The nanobody covered a mostly helical surface on an HNH domain-containing protein from Bacteroidota, where aliphatic and aromatic side chains lay among charged ones. Helical residues near the target's N terminus formed one part of the site, and residues from the middle of the chain supplied most of the rest.

Target sequence: MMTENQIEFLRLHIIEQENYENIAEMLAVDRSTLSAWYEELKEERLAIAAIRNLWGRKKIKMEFSDFYKWYNSQDRNCLYCEITENEIKELIDTGRLQTKRLATRGKKLELDRKQPDLEYDDFNNLALACYWCNNAKTDTFSEEEFFKVGKVFKDIWKQRLAENKI

Starting nanobody sequence: QLQLVESGGGLVQPGGSLRLSCEASGFTFRFDDLGWYRQAPGKQRELVAYITSRGSTNYADSVKGRFTISRDNAKNTVYLQMNSLRPEDTAIYYCAKFYVLSGVRFVSYWGKGTPVTVSS

This is the structural model for those sequences.
């Protein structure tokens, strides 16, 4: 498990983008120790990097550190149809949800703008949505309109979750 | 400038009540987890309670049913309501701001502390 200093290293280096010289001084460790932690904590830093890549691709206007906090504070359920990431995994693992899509898309919730013609500059306009809701809504439908569609998806997911595995 | 300012401590008789407050500034309060720790003389600092940004709460076994943590995001304030106080609750109580990284919660900032004495 990560130590407090290793966690603080990830925060300072990956989130705040502080340089190694300053981090070594702040944590009272050698730069070689930081390099070792960088390699040891690869899984953790790649998970953070995925969130930073999302932040960059969507051209999020808020600071990354605030976006990271916001992202981690969200329930892991779709805004529109309420399916959770655990429920998506269950449906996929049991064959009750199959798709020709790439394996990396659909398993996780995606970032959606409630009003799609606005920039990514307001946390109140951001939400998480499943691949199917996000892909169906796109920039075409309002949030209000798509809640109606999300209700139908919710009912379909509930029905599938209640079925026996084939 | 990040600040956590505790208040509400003092002297109270056993069985009494106190309400601690911690007013925060200098960060985006609504997205952070916050908590209370305490340190009795000669003891290590220990977690009393925390509250997540979404309002979920957690308590040390020694205070369950007697203490309640709450937050008011409009006032950037976290509270600790302490009821049925006992002499063993005597300590300095510290407000704490957490940072969550990779599912791990750690204290990123400590308040100065407010003393609580429970004595007849």
């Amino acid at each position: 498990m990560m130590t407090e200093n290793q966690i603080e290293f990830l925060r300072l280096h990956i989130i705040e983008q502080e340089n190694y010289e300053n981090i070594a001084e702040m944590l009272a460790v050698d730069r070689s120790t930081l390099s070792a932690w960088y390699e040891e904590l690869k899984e953790e830093r790649l998970a953070i990097a995925a969130i930073r890549n999302l932040w960059g691709r969507k051209k999020i206007k808020m600071e990354f550190s605030d976006f990271y906090k916001w992202y981690n504070s969200q329930d892991r359920n779709c805004l529109y149809c309420e399916i959770t990431e655990n429920e998506i995994k269950e449906l996929i693992d049991t064959g009750r949800l199959q798709t020709k899509r790439l394996a990396t898309r659909g398993k996780k919730l995606e970032l959606d703008r409630k009003q799609p013609d606005l920039e990514y500059d307001d946390f109140n306009n951001l939400a998480l949505a499943c691949y199917w809701c996000n892909n169906a809504k796109t920039d075409t439908f309002s949030e209000e309109e798509f809640f109606k569609v999300g209700k139908v998806f919710k009912d379909i997911w509930k029905q599938r979750l209640a079925e026996n595995k084939i | 400038q990040l600040q956590l300012v505790e208040s509400g401590g003092g002297l109270v008789q056993p069985g009494g009540s106190l309400r601690l407050s911690c007013e925060a500034s200098g960060f985006t309060f609504r997205f952070d987890d916050l908590g209370w720790y305490r340190q009795a003389p000669g003891k290590q600092r220990e977690l009393v309670a925390y509250i997540t940004s979404r309002g979920s709460t957690n308590y040390a076994d020694s205070v369950k049913g007697r203490f309640t943590i709450s937050r008011d995001n409009a006032k950037n304030t976290v509270y600790l309501q302490m009821n049925s106080l006992r002499p063993e609750d005597t300590a300095i109580y510290y407000c704490a701001k957490f940072y969550v990284l990779s599912g791990v919660r750690f204290v990123s900032y400590w308040g100065k502390g407010t003393p609580v004495t429970v004595s007849s």

All structures and binding effects described here were predicted by computation, and none was measured in the laboratory. In the starting model, the binder's CDR1 lay against target Lys69, Trp70 and Phe123, while CDR3 spread across Ile7, Leu10, Arg11, Ile48 and Tyr68. From CDR2, Arg54 made a salt bridge with target Asp75. Each round altered the working design, meaning the best variant up to that point, and was compared with it.

The first round made the replacement T28N in CDR1, where the threonine only grazed target Asp66. Predicted binding was about the same, and Thr28 stayed. The asparagine found no lasting partner, which suggested that little depended on this position in the starting pose.

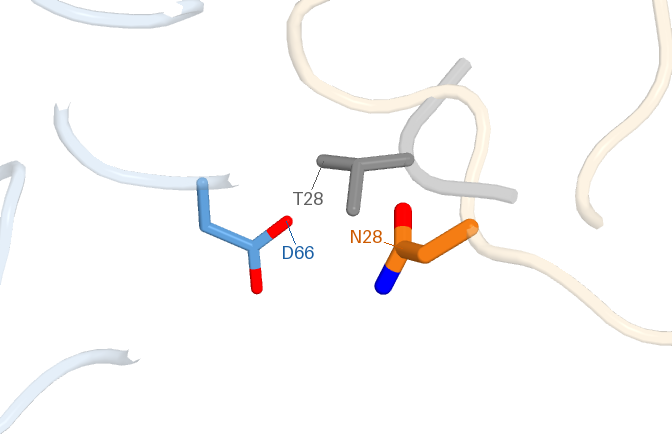
T28N is shown beside target Asp66, with the old side chain gray, the new one orange and target residues blue, as in all the close-ups. Dashes in these pictures mark polar contacts in a single prediction; the text follows the consensus of the predictions, so the two can differ.

Round two combined T28D/R30Y in CDR1, where Thr28 brushed target Asp66 and Arg30 lightly touched target Phe123 and Asn124. The pair was strongly disfavored by the calculation and was dropped. No reliable pose emerged. An aspartate near Asp66 may have been repelled, but its effect could not be separated from that of the tyrosine.

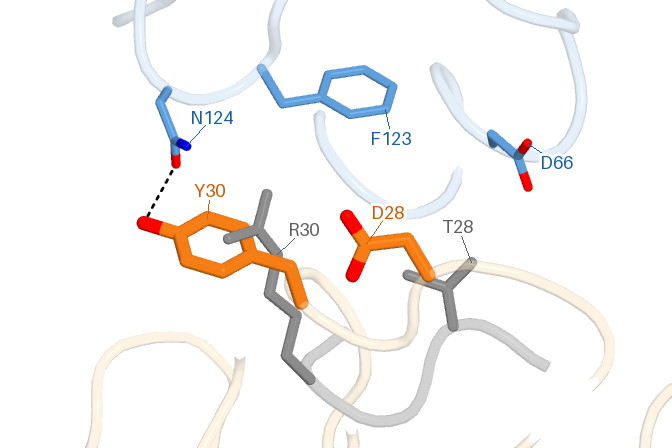
T28D/R30Y is shown with target Asp66, Phe123 and Asn124.

Round three introduced S108N in CDR3, at a serine with no persistent target contact. The variant was predicted to bind more tightly and became the working design. Asn108 just reached target Arg11, and binder Leu101 now packed against that arginine too. A slightly longer polar side chain may have helped the loop settle there.

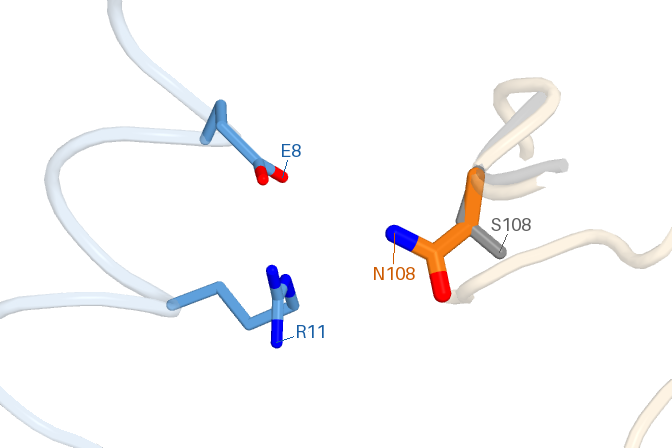
S108N is shown with target Glu8 and Arg11.

In round four, F106P replaced a CDR3 phenylalanine that rested on target Ile7. This was expected to be a much weaker binder, so Phe106 remained. The complex could not be modelled with confidence. Proline removes the aromatic ring and restricts the backbone, and either change could have disturbed the fit over Ile7.

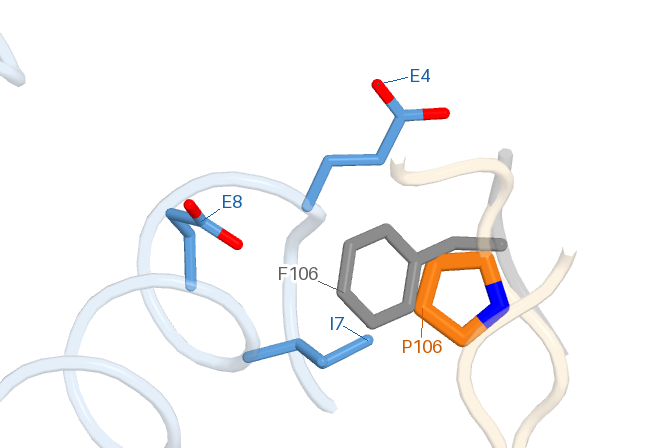
F106P is shown with target Glu4, Ile7 and Glu8.

Round five tried K97R at the base of CDR3, where the lysine sat near another positive charge, target Lys69. The calculation disfavored it, and Lys97 was kept. Arginine preserved the like-charge pairing, perhaps less comfortably with its larger head group, and new packing between binder Phe106 and target Glu4 evidently did not compensate.

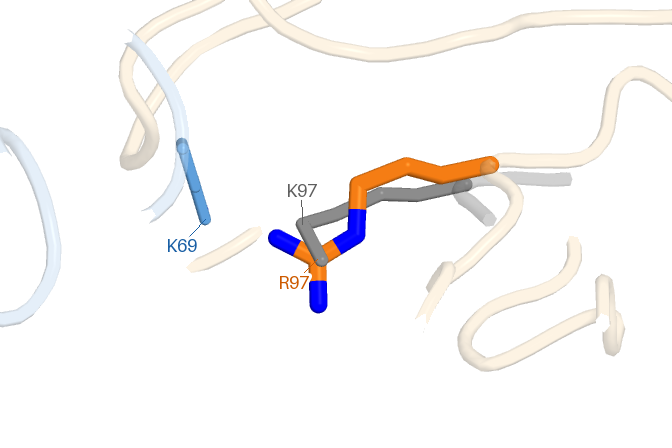
K97R is shown beside target Lys69.

Round six brought F31L to CDR1, where the ring lay against target Lys69, Trp70 and Phe123. The replacement was favored by the calculation and carried forward. Leucine kept those partners and added target Asp66, so a smaller, branched hydrophobe seemed to fit this patch better.

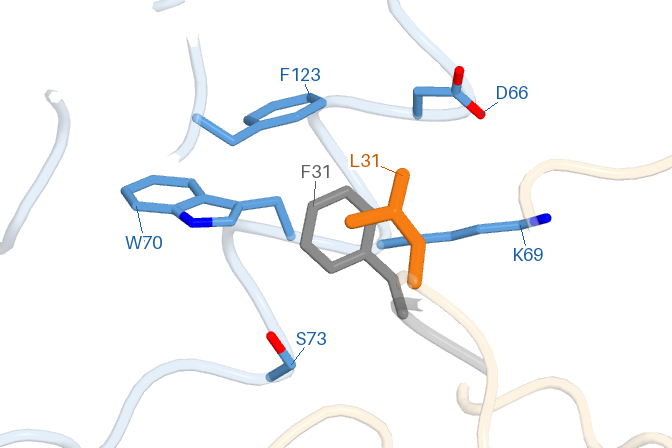
F31L is shown among target Asp66, Lys69, Trp70, Ser73 and Phe123.

In round seven, L31D exchanged that leucine, nestled among target Asp66, Lys69, Trp70 and Phe123, for an acid. The variant was predicted to bind far more weakly and was set aside. It had no dependable pose. A carboxylate would probably have been costly to strip of water against aromatic rings, especially beside Asp66.

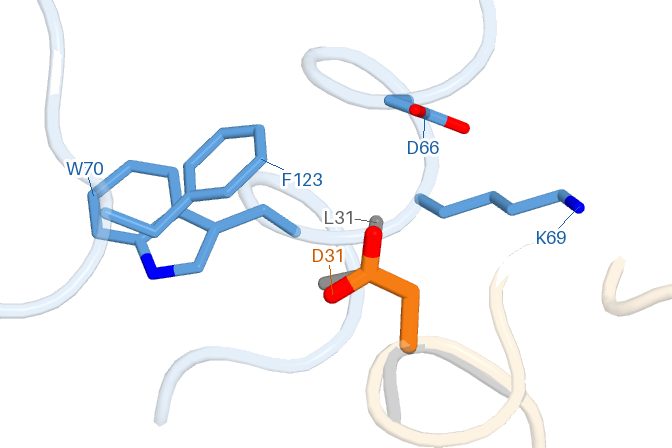
L31D is laid onto the earlier design's pose, with target Asp66, Lys69, Trp70 and Phe123.

Round eight, L31R, put a positive charge where the leucine met the same patch. It was heavily disfavored by the calculation, leaving Leu31 in place. Again the binder could not be placed reliably. Repulsion from target Lys69 may have contributed, but the poor showing of both charges pointed more simply to a need for nonpolar packing.

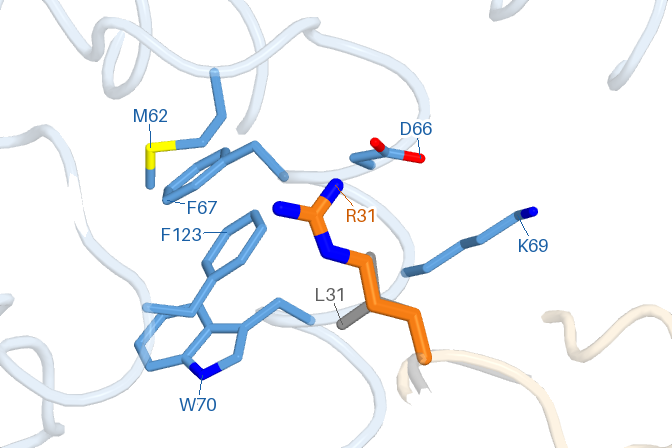
L31R is laid onto the earlier design's pose, with target residues including Asp66, Lys69, Trp70 and Phe123.

Round nine made D32L next door, where the aspartate packed against target Lys69 and formed a salt bridge with it. The result was expected to be a far weaker binder, and Asp32 was retained. There was no trustworthy pose to inspect. Leucine branches as aspartate does but carries no charge, so loss of the salt bridge was the likely cause.

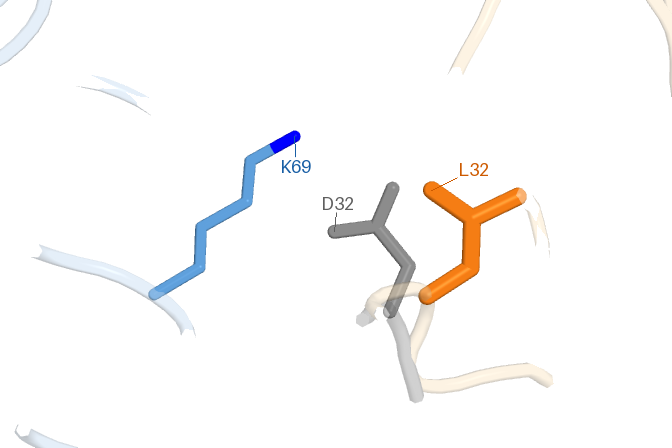
D32L is laid onto the earlier design's pose beside target Lys69.

Round ten paired Y99E/V104F in CDR3. Tyr99 had lain against target Arg11, Tyr68 and Lys69, and Val104 against target Ile7. The calculation strongly disfavored the pair, and neither was kept. The binding geometry was left uncertain. Losing the ring at 99, crowding Ile7 from 104, or both could have been responsible.

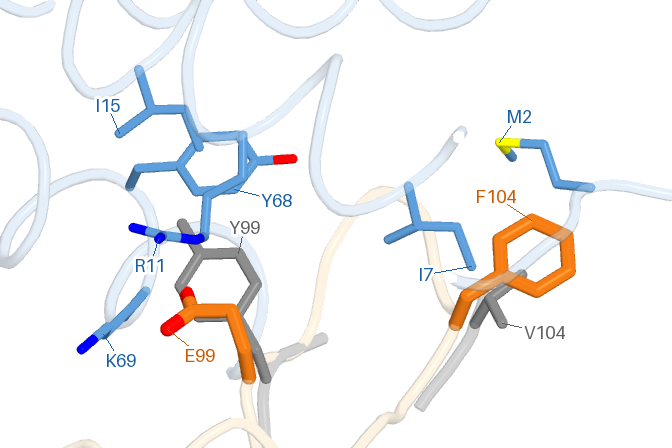
Y99E/V104F is shown with target Met2, Ile7, Arg11, Ile15, Tyr68 and Lys69.

In round eleven, D32S/Y99R changed the aspartate bridged to target Lys69 and the tyrosine that touched target Arg11, Tyr68 and Lys69. The variant was predicted to bind much more weakly and was discarded. No convincing complex emerged. Removing an acid while adding a base plausibly suited this positive patch poorly, though neither replacement was tested alone.

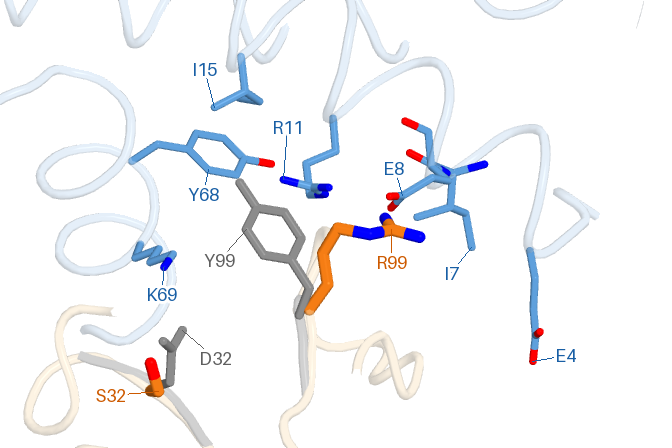
D32S/Y99R is laid onto the earlier design's pose, with target residues including Arg11, Tyr68 and Lys69.

Round twelve used Y99Q to alter only the tyrosine lying on target Arg11, Tyr68 and Lys69. This was expected to be a weaker binder, so Tyr99 stayed. Glutamine held on to Arg11 alone, although binder Leu101 picked up packing against Tyr68. A flexible amide apparently could not stand in for the broad face of a ring.

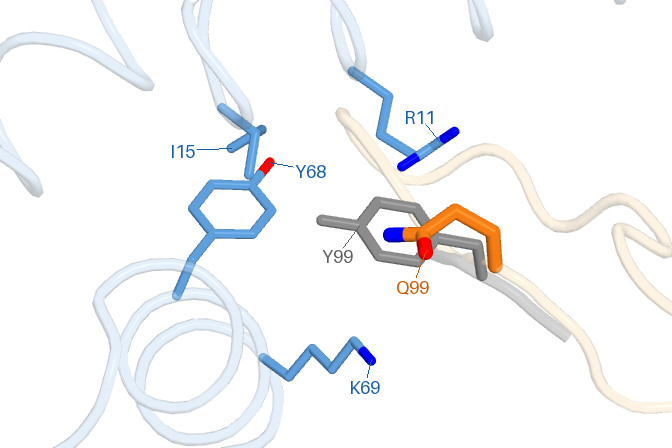
Y99Q is shown with target Arg11, Ile15, Tyr68 and Lys69.

Round thirteen combined S102R/N108M in CDR3. Ser102 had skimmed target Met2, Glu44 and Tyr68, while Asn108 just reached target Arg11. The pair was disfavored by the calculation and left behind. Arg102 packed against target Met2, Glu44 and Ala47, Met108 against Arg11, and binder Phe106 against target Glu4. However, binder Tyr99 lost its packing with Lys69, as did Leu101 with Arg11. The longer side chains may have gained contacts at the expense of more useful ones.

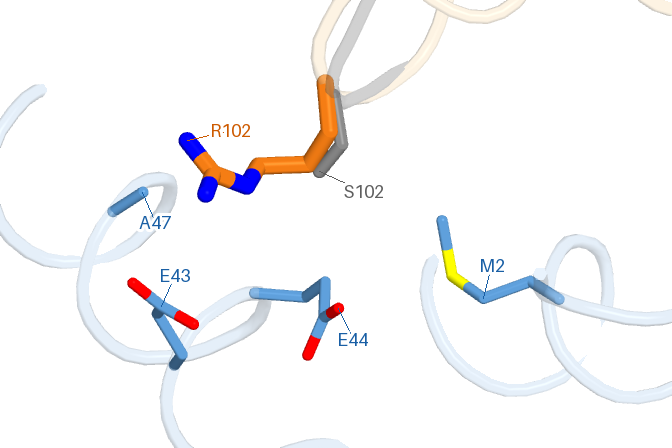
S102R is shown with target Met2, Glu43, Glu44 and Ala47.

In round fourteen, N108F placed a ring where the asparagine brushed target Arg11. The variant was predicted to bind far more weakly, and Asn108 remained. Without a reliable pose, contacts could not explain the drop, though a bulky hydrophobe may have been hard to accommodate at this polar spot.

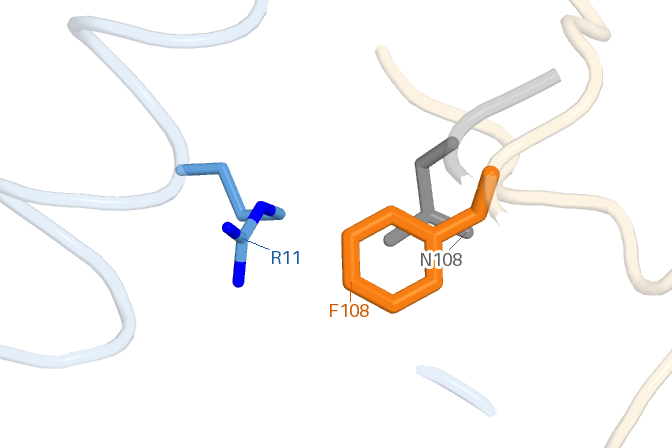
N108F is shown beside target Arg11.

Round fifteen made Y99F/F106Y, removing a hydroxyl from the ring on target Arg11, Tyr68 and Lys69 and adding one to the ring on target Ile7. This was expected to be a stronger binder and became the working design. The pose shifted, bringing Phe99 against target Ile7, Arg11, Ile15 and Tyr68, and Tyr106 against Met2 and Ile7. Binder Val100 gained a backbone hydrogen bond to Tyr68 and packing with target Asn72. Binder Leu101 traded target Leu10 and Arg11 for Glu44, while Leu31 came away from target Trp70. The less polar ring at 99 may have sat more easily among the isoleucines, but the gain could be credited only to the pair.

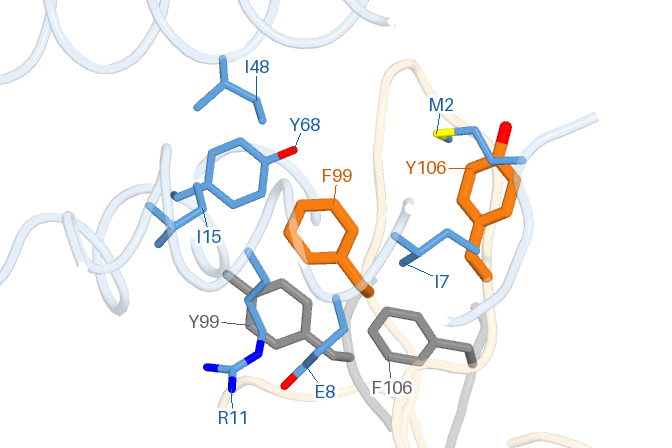
Y99F/F106Y is shown with target residues including Met2, Ile7, Arg11, Ile15 and Tyr68.

Round sixteen introduced V107Y at a CDR3 valine in glancing contact with target Glu4 and Ile7. The calculation disfavored it, and Val107 stayed. The tyrosine packed against Glu4 and hydrogen-bonded to it, but the binder's framework Trp110 lost its own hydrogen bond to that glutamate. The new interaction seemed to have displaced an existing one.

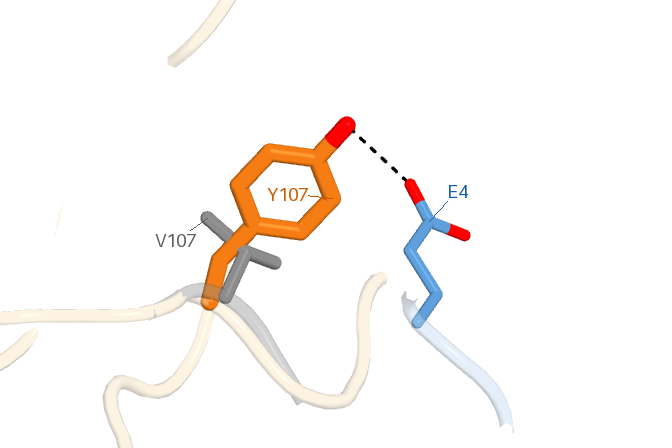
V107Y is shown beside target Glu4.

In round seventeen, S102F enlarged a serine that by then only grazed target Ala47. The variant was predicted to bind more weakly and was not adopted. Phe102 lay against target Met2, Leu10, Glu44, Ala47 and Ile48, and the pose moved. Binder Phe99 exchanged target Ile7 for Lys69, and Leu101 gained target Ile7 and Leu10. Val100 lost both its backbone bond to target Tyr68 and its packing with Asn72, which probably cost more than the added ring returned.

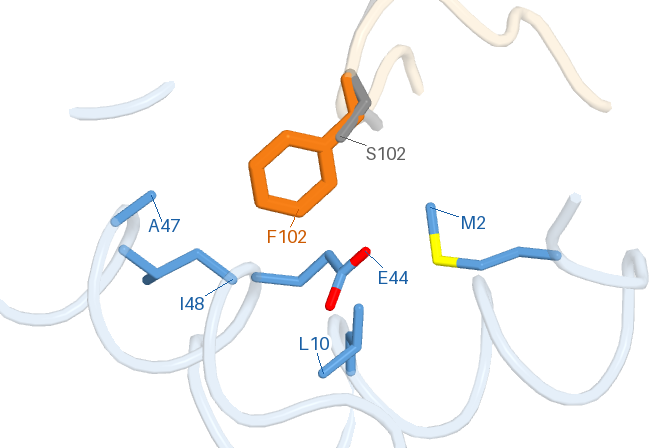
S102F is shown with the old binder laid onto the new pose, near target Met2, Leu10, Glu44, Ala47 and Ile48.

The best design overall came from round fifteen and carried F31L/Y99F/F106Y/S108N. It was predicted to bind far more tightly than the start, and its interface was modelled with confidence.

Final nanobody sequence: QLQLVESGGGLVQPGGSLRLSCEASGFTFRLDDLGWYRQAPGKQRELVAYITSRGSTNYADSVKGRFTISRDNAKNTVYLQMNSLRPEDTAIYYCAKFFVLSGVRYVNYWGKGTPVTVSS

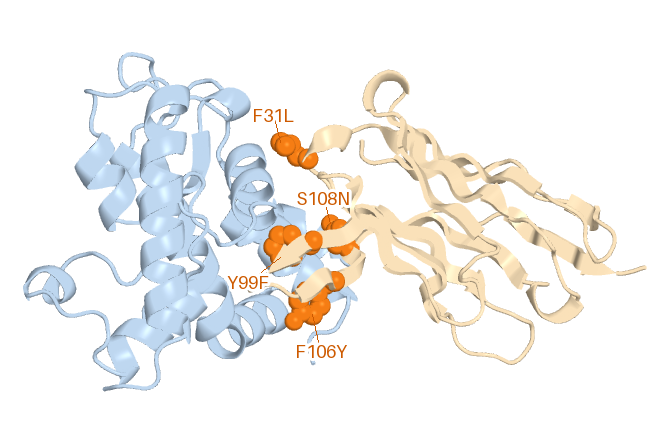
The whole final complex is shown with the target pale blue, the binder pale orange and the side chains that differ from the start as orange spheres.

Taken together, the predictions favored nonpolar packing bordered by well-matched polar partners. In CDR1 that meant a hydrophobe at 31, with leucine preferred to phenylalanine, and an aspartate at 32 bridged to target Lys69. In CDR3 it meant aromatic rings at 99, against target Ile7, Arg11, Ile15 and Tyr68, and at 106, over target Met2 and Ile7. A modest polar residue suited 108, where asparagine hydrogen-bonded to target Glu8 in the final model. Binder Thr28 likewise bonded to target Asp66. Other supporting contacts came from binder residues that were never varied: Arg54 with target Asp75, the Val100 backbone with Tyr68, Leu101 with Glu44 and Ile48, and Trp110 with Glu4.

The predictions disfavored charge at binder position 31, loss of the acid at 32 or the ring at 99, arginine at 97 and proline at 106. They also ran against bulky side chains at 102, 107 and 108, where any contacts seen to form came with losses elsewhere in the interface.